# Side-chain changes in a minibinder against Antitoxin

Target, Antitoxin: MQILTAKDAKYGFGRLIDLARAEPVAVAKHGRTVVVVMSVEEYERLKALDEGITAPKRHSVGKNTNE

Starting binder: PAPHMGLKALLEELMRLGAGVIIVAIRVGDLIFITPFRIRRKRDGTPELEVLKEIDRPISEDELLRVFEEAVEEAERQ

Here is the predicted structure of the unmutated complex.
Amino acid sequence: MQILTAKDAKYGFGRLIDLARAEPVAVAKHGRTVVVVMSVEEYERLKALDEGITAPKRHSVGKNTNE
Amino acid sequence: PAPHMGLKALLEELMRLGAGVIIVAIRVGDLIFITPFRIRRKRDGTPELEVLKEIDRPISEDELLRVFEEAVEEAERQ
């Protein structure tokens, strides 16, 4: 997981979003992670891995994730 | 590797690192869509995401910066 400072994230939001397409990106302030940015694709994939367990989630949008 | 790591496992690790917010983002051409979430624990102790702000339209870089700054402030509040 890449880590950017809050300064780097502010100066390059387009780059931040592009980096987040490959893997989640941590944003740190004073050496402490405060926010993580991730792509919708990664978020959906992580949710799909959890769905075999249980809990309703708010993402039943469109089609269920077939597999 | 963590082939079986799902969203809950990732959220547990993020909370260990101190993260209180995630931003889920997508770029479609020149358009950017984001949704910021607060990470919180359910009564049974499992982590979940709560939408901080519904942004249903693409936003400019200036607005994205503002939303990002609000997310950082929210995370610092825990």

All structures here were predicted, and the binding outcomes were computed from them rather than measured.

## 1. K8H

With K8H included, the binder was predicted to track the running best, here the starting design, closely. Binder position 8, in the first helix, hydrogen-bonded to target D50 through its backbone, so histidine kept that bond. Lysine's packing against D50 disappeared, while binder L10 picked up target L46. The starting design stayed in place.

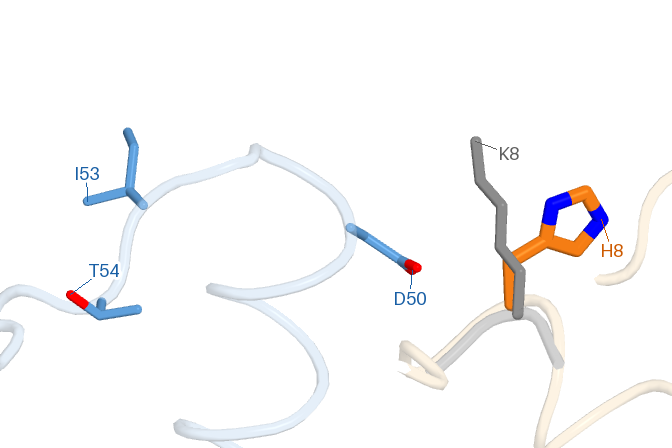
K8H beside target D50, I53 and T54, with the old side chain gray, the new one orange and target residues blue. Each close-up shows one of several predicted models, with close polar atoms joined by dashes; some don't hold up in repeat predictions, and the text doesn't count them.

## 2. I23H

The I23H variant bound the target worse in the prediction and was dropped. In the binder's first strand, I23 had rested on target V35 and made backbone hydrogen bonds to target V36 and M38. Histidine kept those bonds but leaned on target V37, and binder G20 and V21 lost their backbone bonds to target V34 and V36. A polar ring probably fitted poorly among the valines and loosened the strand pairing.

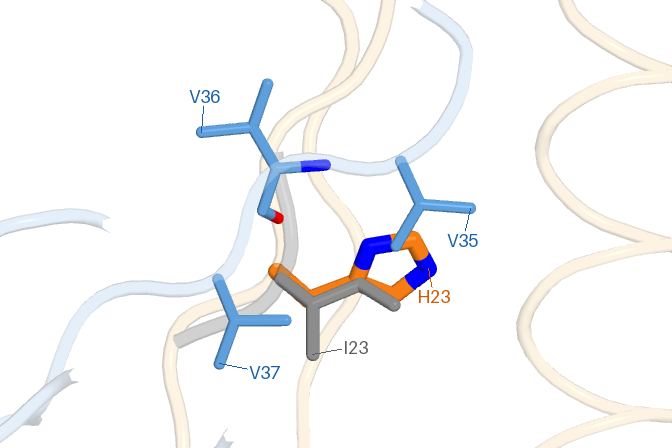
I23H with target V35, V36 and V37.

## 3. A75L

For variant A75L, predicted target affinity was lower than the running best's, so alanine stayed. Both residues touched target V34 from the binder's second helix, and binder F68 and V72 even gained contacts with target V35 and K29, respectively. Leucine may have crowded the site, but the contacts alone did not explain the decline.

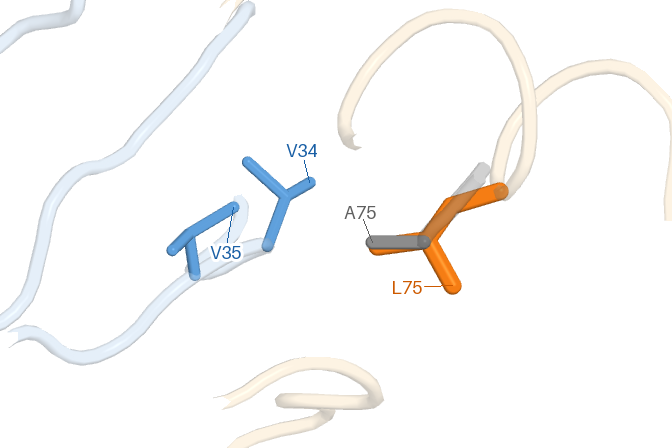
A75L with target V34 and V35.

## 4. I22P and I32V

The I22P/I32V variant was expected to bind far less avidly than the running best and was discarded. Binder position 22 lost its packing on target M38, and the whole binder shifted. Its second-strand residue 32 left target I17 for M38, V40 and Y43, while binder G20 lost its bond to target V34. Proline lacks a backbone NH and suits strands poorly, making it the likelier culprit, although neither change was tested alone.

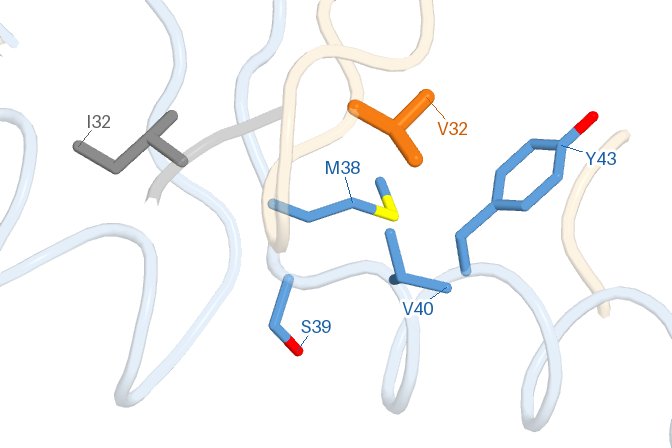
I32V with target M38, S39, V40 and Y43, the old binder overlaid on the new pose.

## 5. F33L

Against the target, the F33L variant was predicted to perform better than the running best, and it took over that role. Neither side chain at this second-strand position made lasting contact with the target, and binder V72 lost its packing on target V34. The contacts therefore offered no explanation, though leucine may have fitted the binder's own fold better.

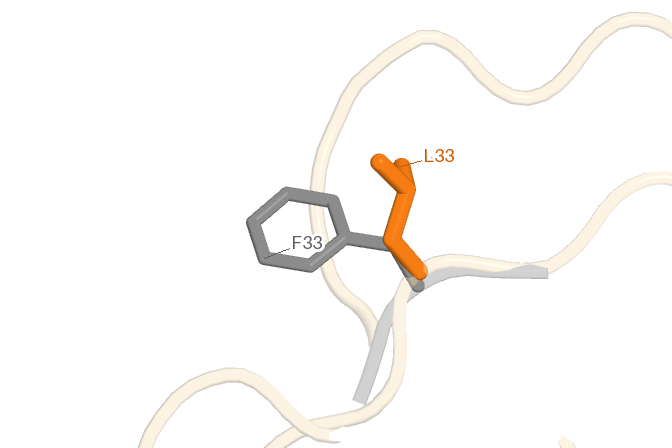
F33L, with no target residue near enough to draw.

## 6. K8T

With K8T added, the binder was expected to stay level with the running best. Threonine kept the backbone bond to target D50 and replaced lysine's packing with another hydrogen bond to that residue. An exposed hydrogen bond competes with water, which may be why it brought no clear gain. K8 was retained.

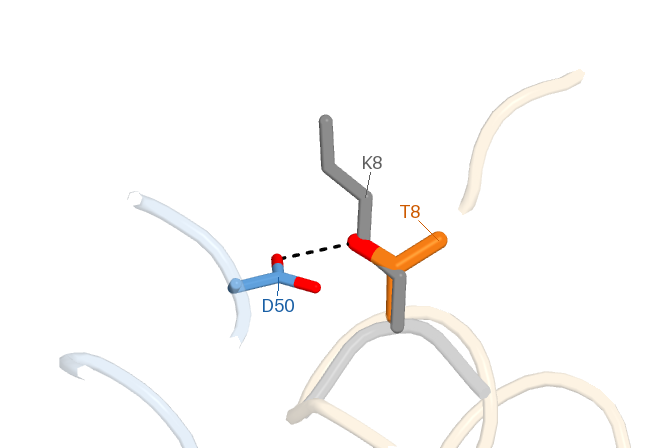
K8T with target D50.

## 7. I32A and E76V

The I32A/E76V variant bound worse, as modelled, and was set aside. Binder I32 had packed against target I17, which alanine hardly reached. In the second helix, binder E76 had lain against target K29 and formed a salt bridge with it, whereas valine only grazed target K29 and V34. Either the hydrophobic loss or the missing charge pair could have been responsible.

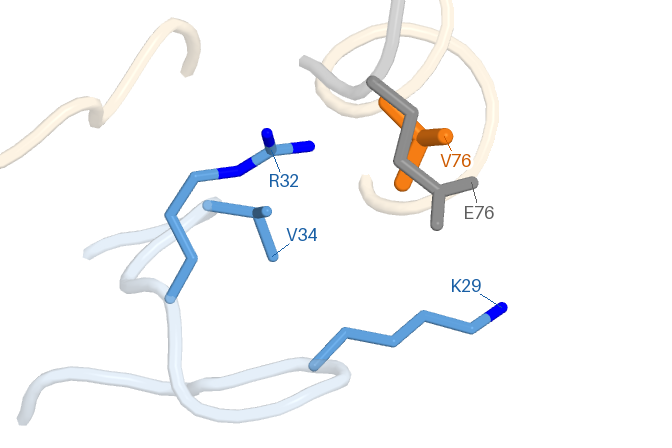
E76V with target K29, R32 and V34.

## 8. L10F

Variant L10F had higher computed affinity than the running best and was carried forward alongside F33L. From the binder's first helix, leucine had only brushed target M38 and L46. Phenylalanine settled against both and also reached target P24, although binder I22 eased away from target M38. The larger ring apparently covered a hydrophobic patch that leucine had left underfilled.

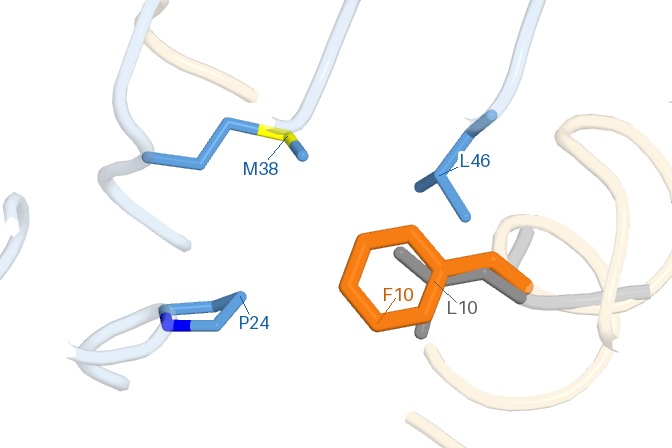
L10F with target P24, M38 and L46.

## 9. L17N and A75L

The L17N/A75L variant was predicted to bind less avidly than the running best and was not kept. Binder position 17, in the first helix, went from skimming target M1 and T33 to skimming R32 and T33. Binder L75 still met target V34. Despite gains elsewhere, binder F68 and E76 lost their packing on target A9 and K29, respectively. A75L had already hurt alone, so the effect of L17N remained unclear.

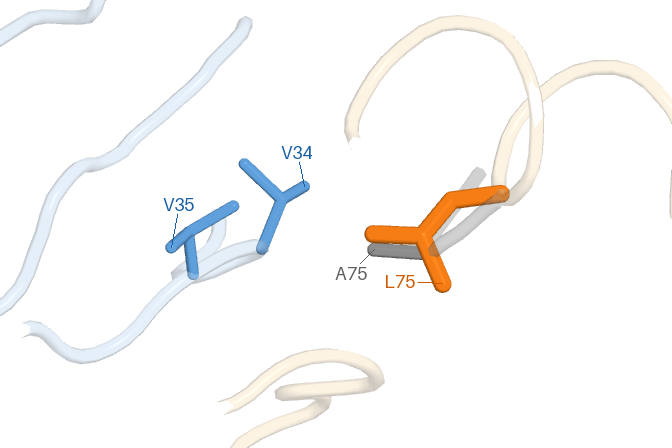
A75L beside target V34 and V35.

## 10. P1K and R27S

Against the target, the P1K/R27S variant performed worse than the running best in the model, and both changes were dropped. The binder's N-terminal proline had touched target P24, a contact lysine did not maintain. In the first strand, binder R27 had formed a salt bridge with target D18 and a hydrogen bond to the backbone of target G14. Serine traded these for a hydrogen bond to target R21, plausibly a poor exchange, though P1K may also have contributed.

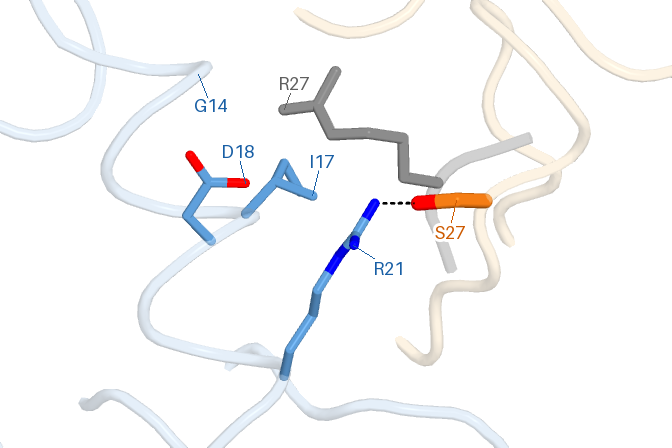
R27S with target G14, I17, D18 and R21.

## 11. V24M and R27L

With V24M and R27L included, the binder was predicted to underperform the running best, which stayed unchanged. Methionine in the first strand kept valine's contacts with target M38, V40 and Y43 and added S39. Leucine lay against target R21 but could not replace arginine's bonds to target D18 and G14. This again suggested that binder R27 mattered, without isolating it.

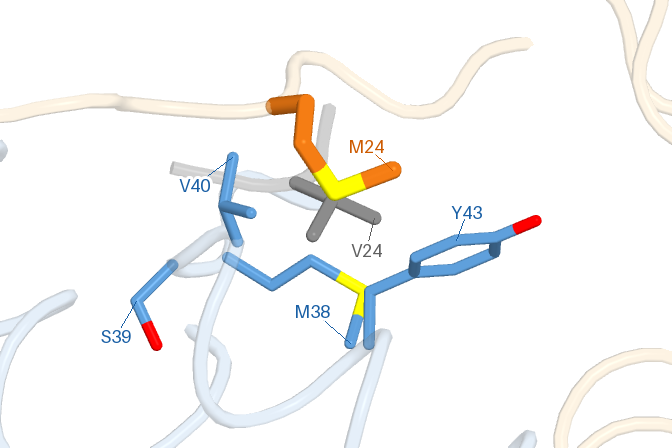
V24M with target M38, S39, V40 and Y43.

## 12. L14F and A25T

The L14F/A25T variant bound worse according to the prediction and was rejected. Phenylalanine in the binder's first helix added target M38 to leucine's contacts with target M1 and V36. Threonine in the first strand kept the backbone bonds to target M38 and V40 and reached target I17. These gains did not account for the result, though the extra bulk may have strained the fit.

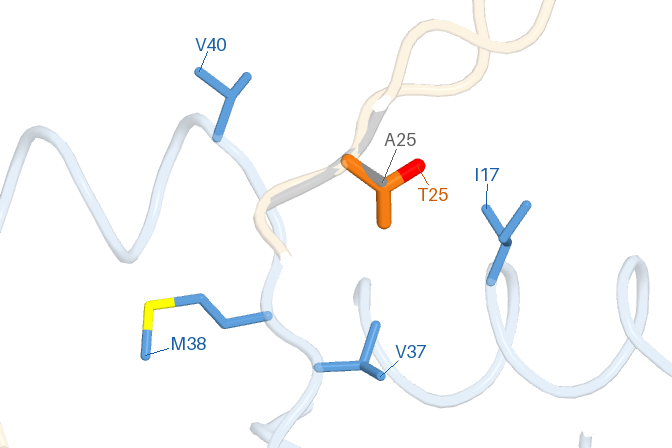
A25T with target I17, V37, M38 and V40.

## 13. A2S

For variant A2S, computed affinity was similar to the running best's, and alanine stayed. Both residues, in the binder's N-terminal loop, only grazed target R45, so the added hydroxyl probably had little to act on.

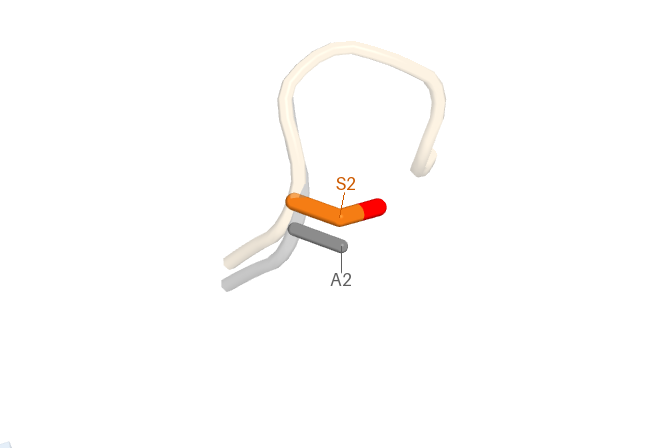
A2S, with no target residue close enough to show.

## 14. E76Y

The E76Y variant was expected to bind less avidly than the running best, so glutamate was kept. Tyrosine still lay against target K29 but, being neutral, could not form the salt bridge. With no other contact altered, this pointed to the negative charge as the useful feature, consistent with the earlier design containing E76V.

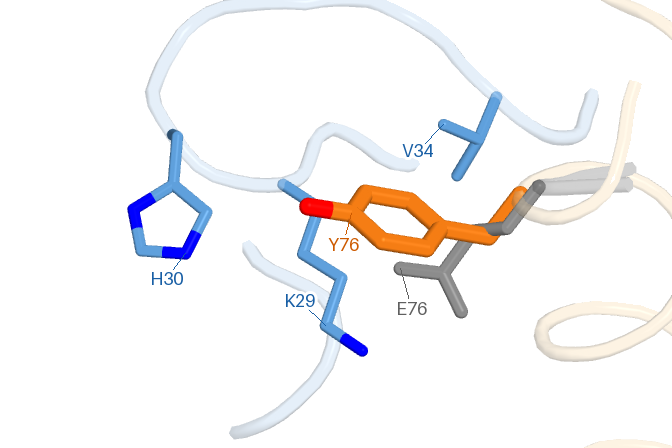
E76Y with target K29, H30 and V34.

## 15. I22L and I26K

Against the target, the I22L/I26K variant was predicted to outperform the running best, and both first-strand changes were carried forward. Binder I22 had made only glancing contact with target V36 and M38, whereas leucine nestled against both. Lysine kept position 26's contact with target V40 and added packing and a salt bridge with target E41. Binder F10 also reached target M1, and binder F37 met target Y43. Better shape fit and the new charge pair were both plausible causes, but their shares could not be separated.

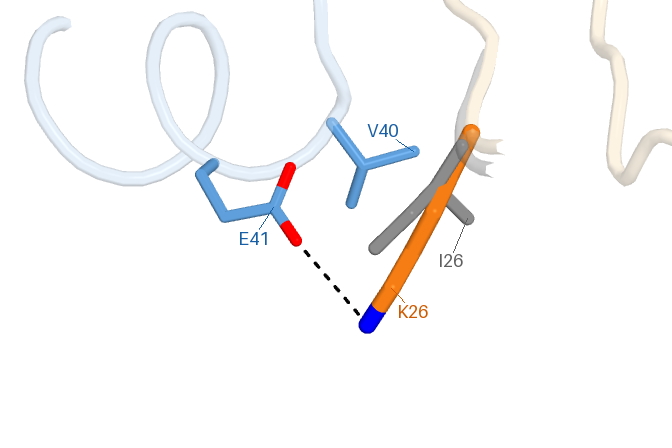
I26K with target V40 and E41.

## 16. V21Y and A25N

The V21Y/A25N variant bound far worse in the model and was discarded. Tyrosine preserved valine's packing on target V35 and backbone bond to target V36. Asparagine kept alanine's backbone bonds and added a hydrogen bond to the backbone of target M38. However, binder R27 lost its bond to target G14, and binder F10 left target M1. Those losses hardly explained so large a drop, and crowding along the paired strand may have contributed.

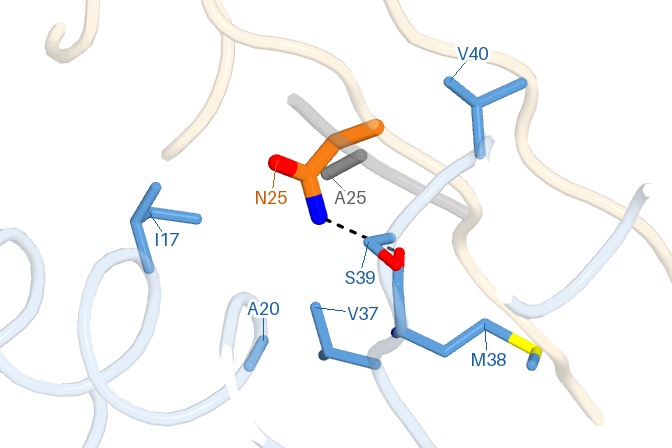
A25N with target I17, A20, V37, M38, S39 and V40.

## 17. K8R and F10Y

With K8R and F10Y included, the binder was predicted to track the running best closely, and neither was adopted. Arginine kept the backbone bond to target D50, as every residue tried there had. Tyrosine still covered target P24, M38 and L46 but not M1, and binder V24 lost target M38. Either aromatic ring seemed able to serve this patch.

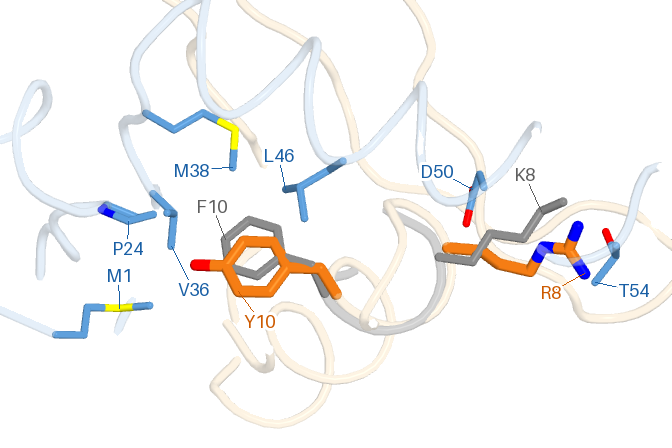
F10Y and K8R with target residues including P24, M38, L46 and D50.

## 18. A2S

Made on the updated running best, the A2S variant bound about equally well in the prediction and was not kept. Serine, like alanine, merely brushed target R45, again suggesting a peripheral position.

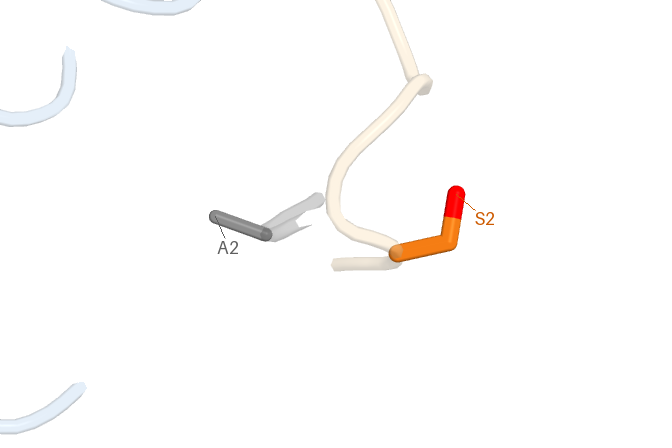
A2S, with the old binder overlaid on the new pose and no target residue near enough to draw.

## The best design and what this target wants

The best design combined L10F, I22L, I26K and F33L. It ranked far above the start in predicted binding, and its interface was modelled with confidence.

Final binder: PAPHMGLKAFLEELMRLGAGVLIVAKRVGDLILITPFRIRRKRDGTPELEVLKEIDRPISEDELLRVFEEAVEEAERQ

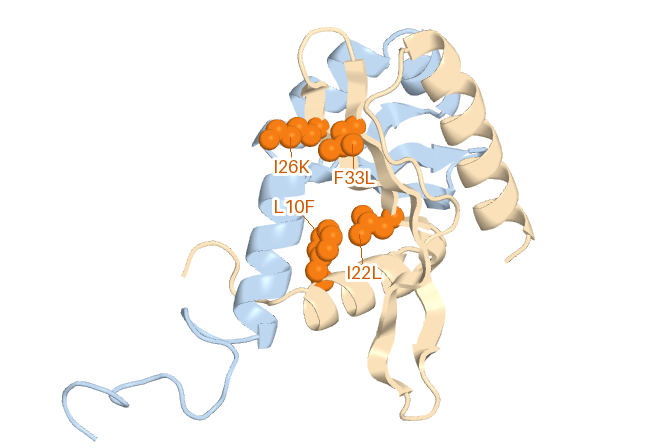
The final complex, with the target pale blue, the binder pale orange and side chains that differ from the start as orange spheres.

The predictions favored a binder whose residues 20 to 25 paired, backbone to backbone, with target V34 to V40. Aliphatic side chains suited this stretch: binder V21, L22, I23 and V24, followed by the small A25.

Hydrophobic contacts flanked that pairing. An aromatic ring at binder position 10 covered target P24, M38 and L46, while binder L7, F37 and L49 met target Y43. Binder I32 rested on target I17, and binder L64, L65 and F68 gathered around target F13. Of these, only positions 10 and 32 were varied. Away from the interface, leucine was favored over phenylalanine at binder position 33.

The favored design also matched the target's charges, pairing binder K26 with target E41, binder R27 with target D18, binder E69 with target K10, and binder E76 with target K29. The last pair had the most direct support. Binder positions 2 and 8 tolerated the substitutions tried.

The predictions argued against histidine at binder position 23, leucine at 75 and loss of the charge at 76. Less directly, the paired changes argued against proline in the pairing strand, extra bulk at 21 or 25, a smaller residue at 32 and removal of R27. Added contacts alone were an unreliable guide to better predicted binding.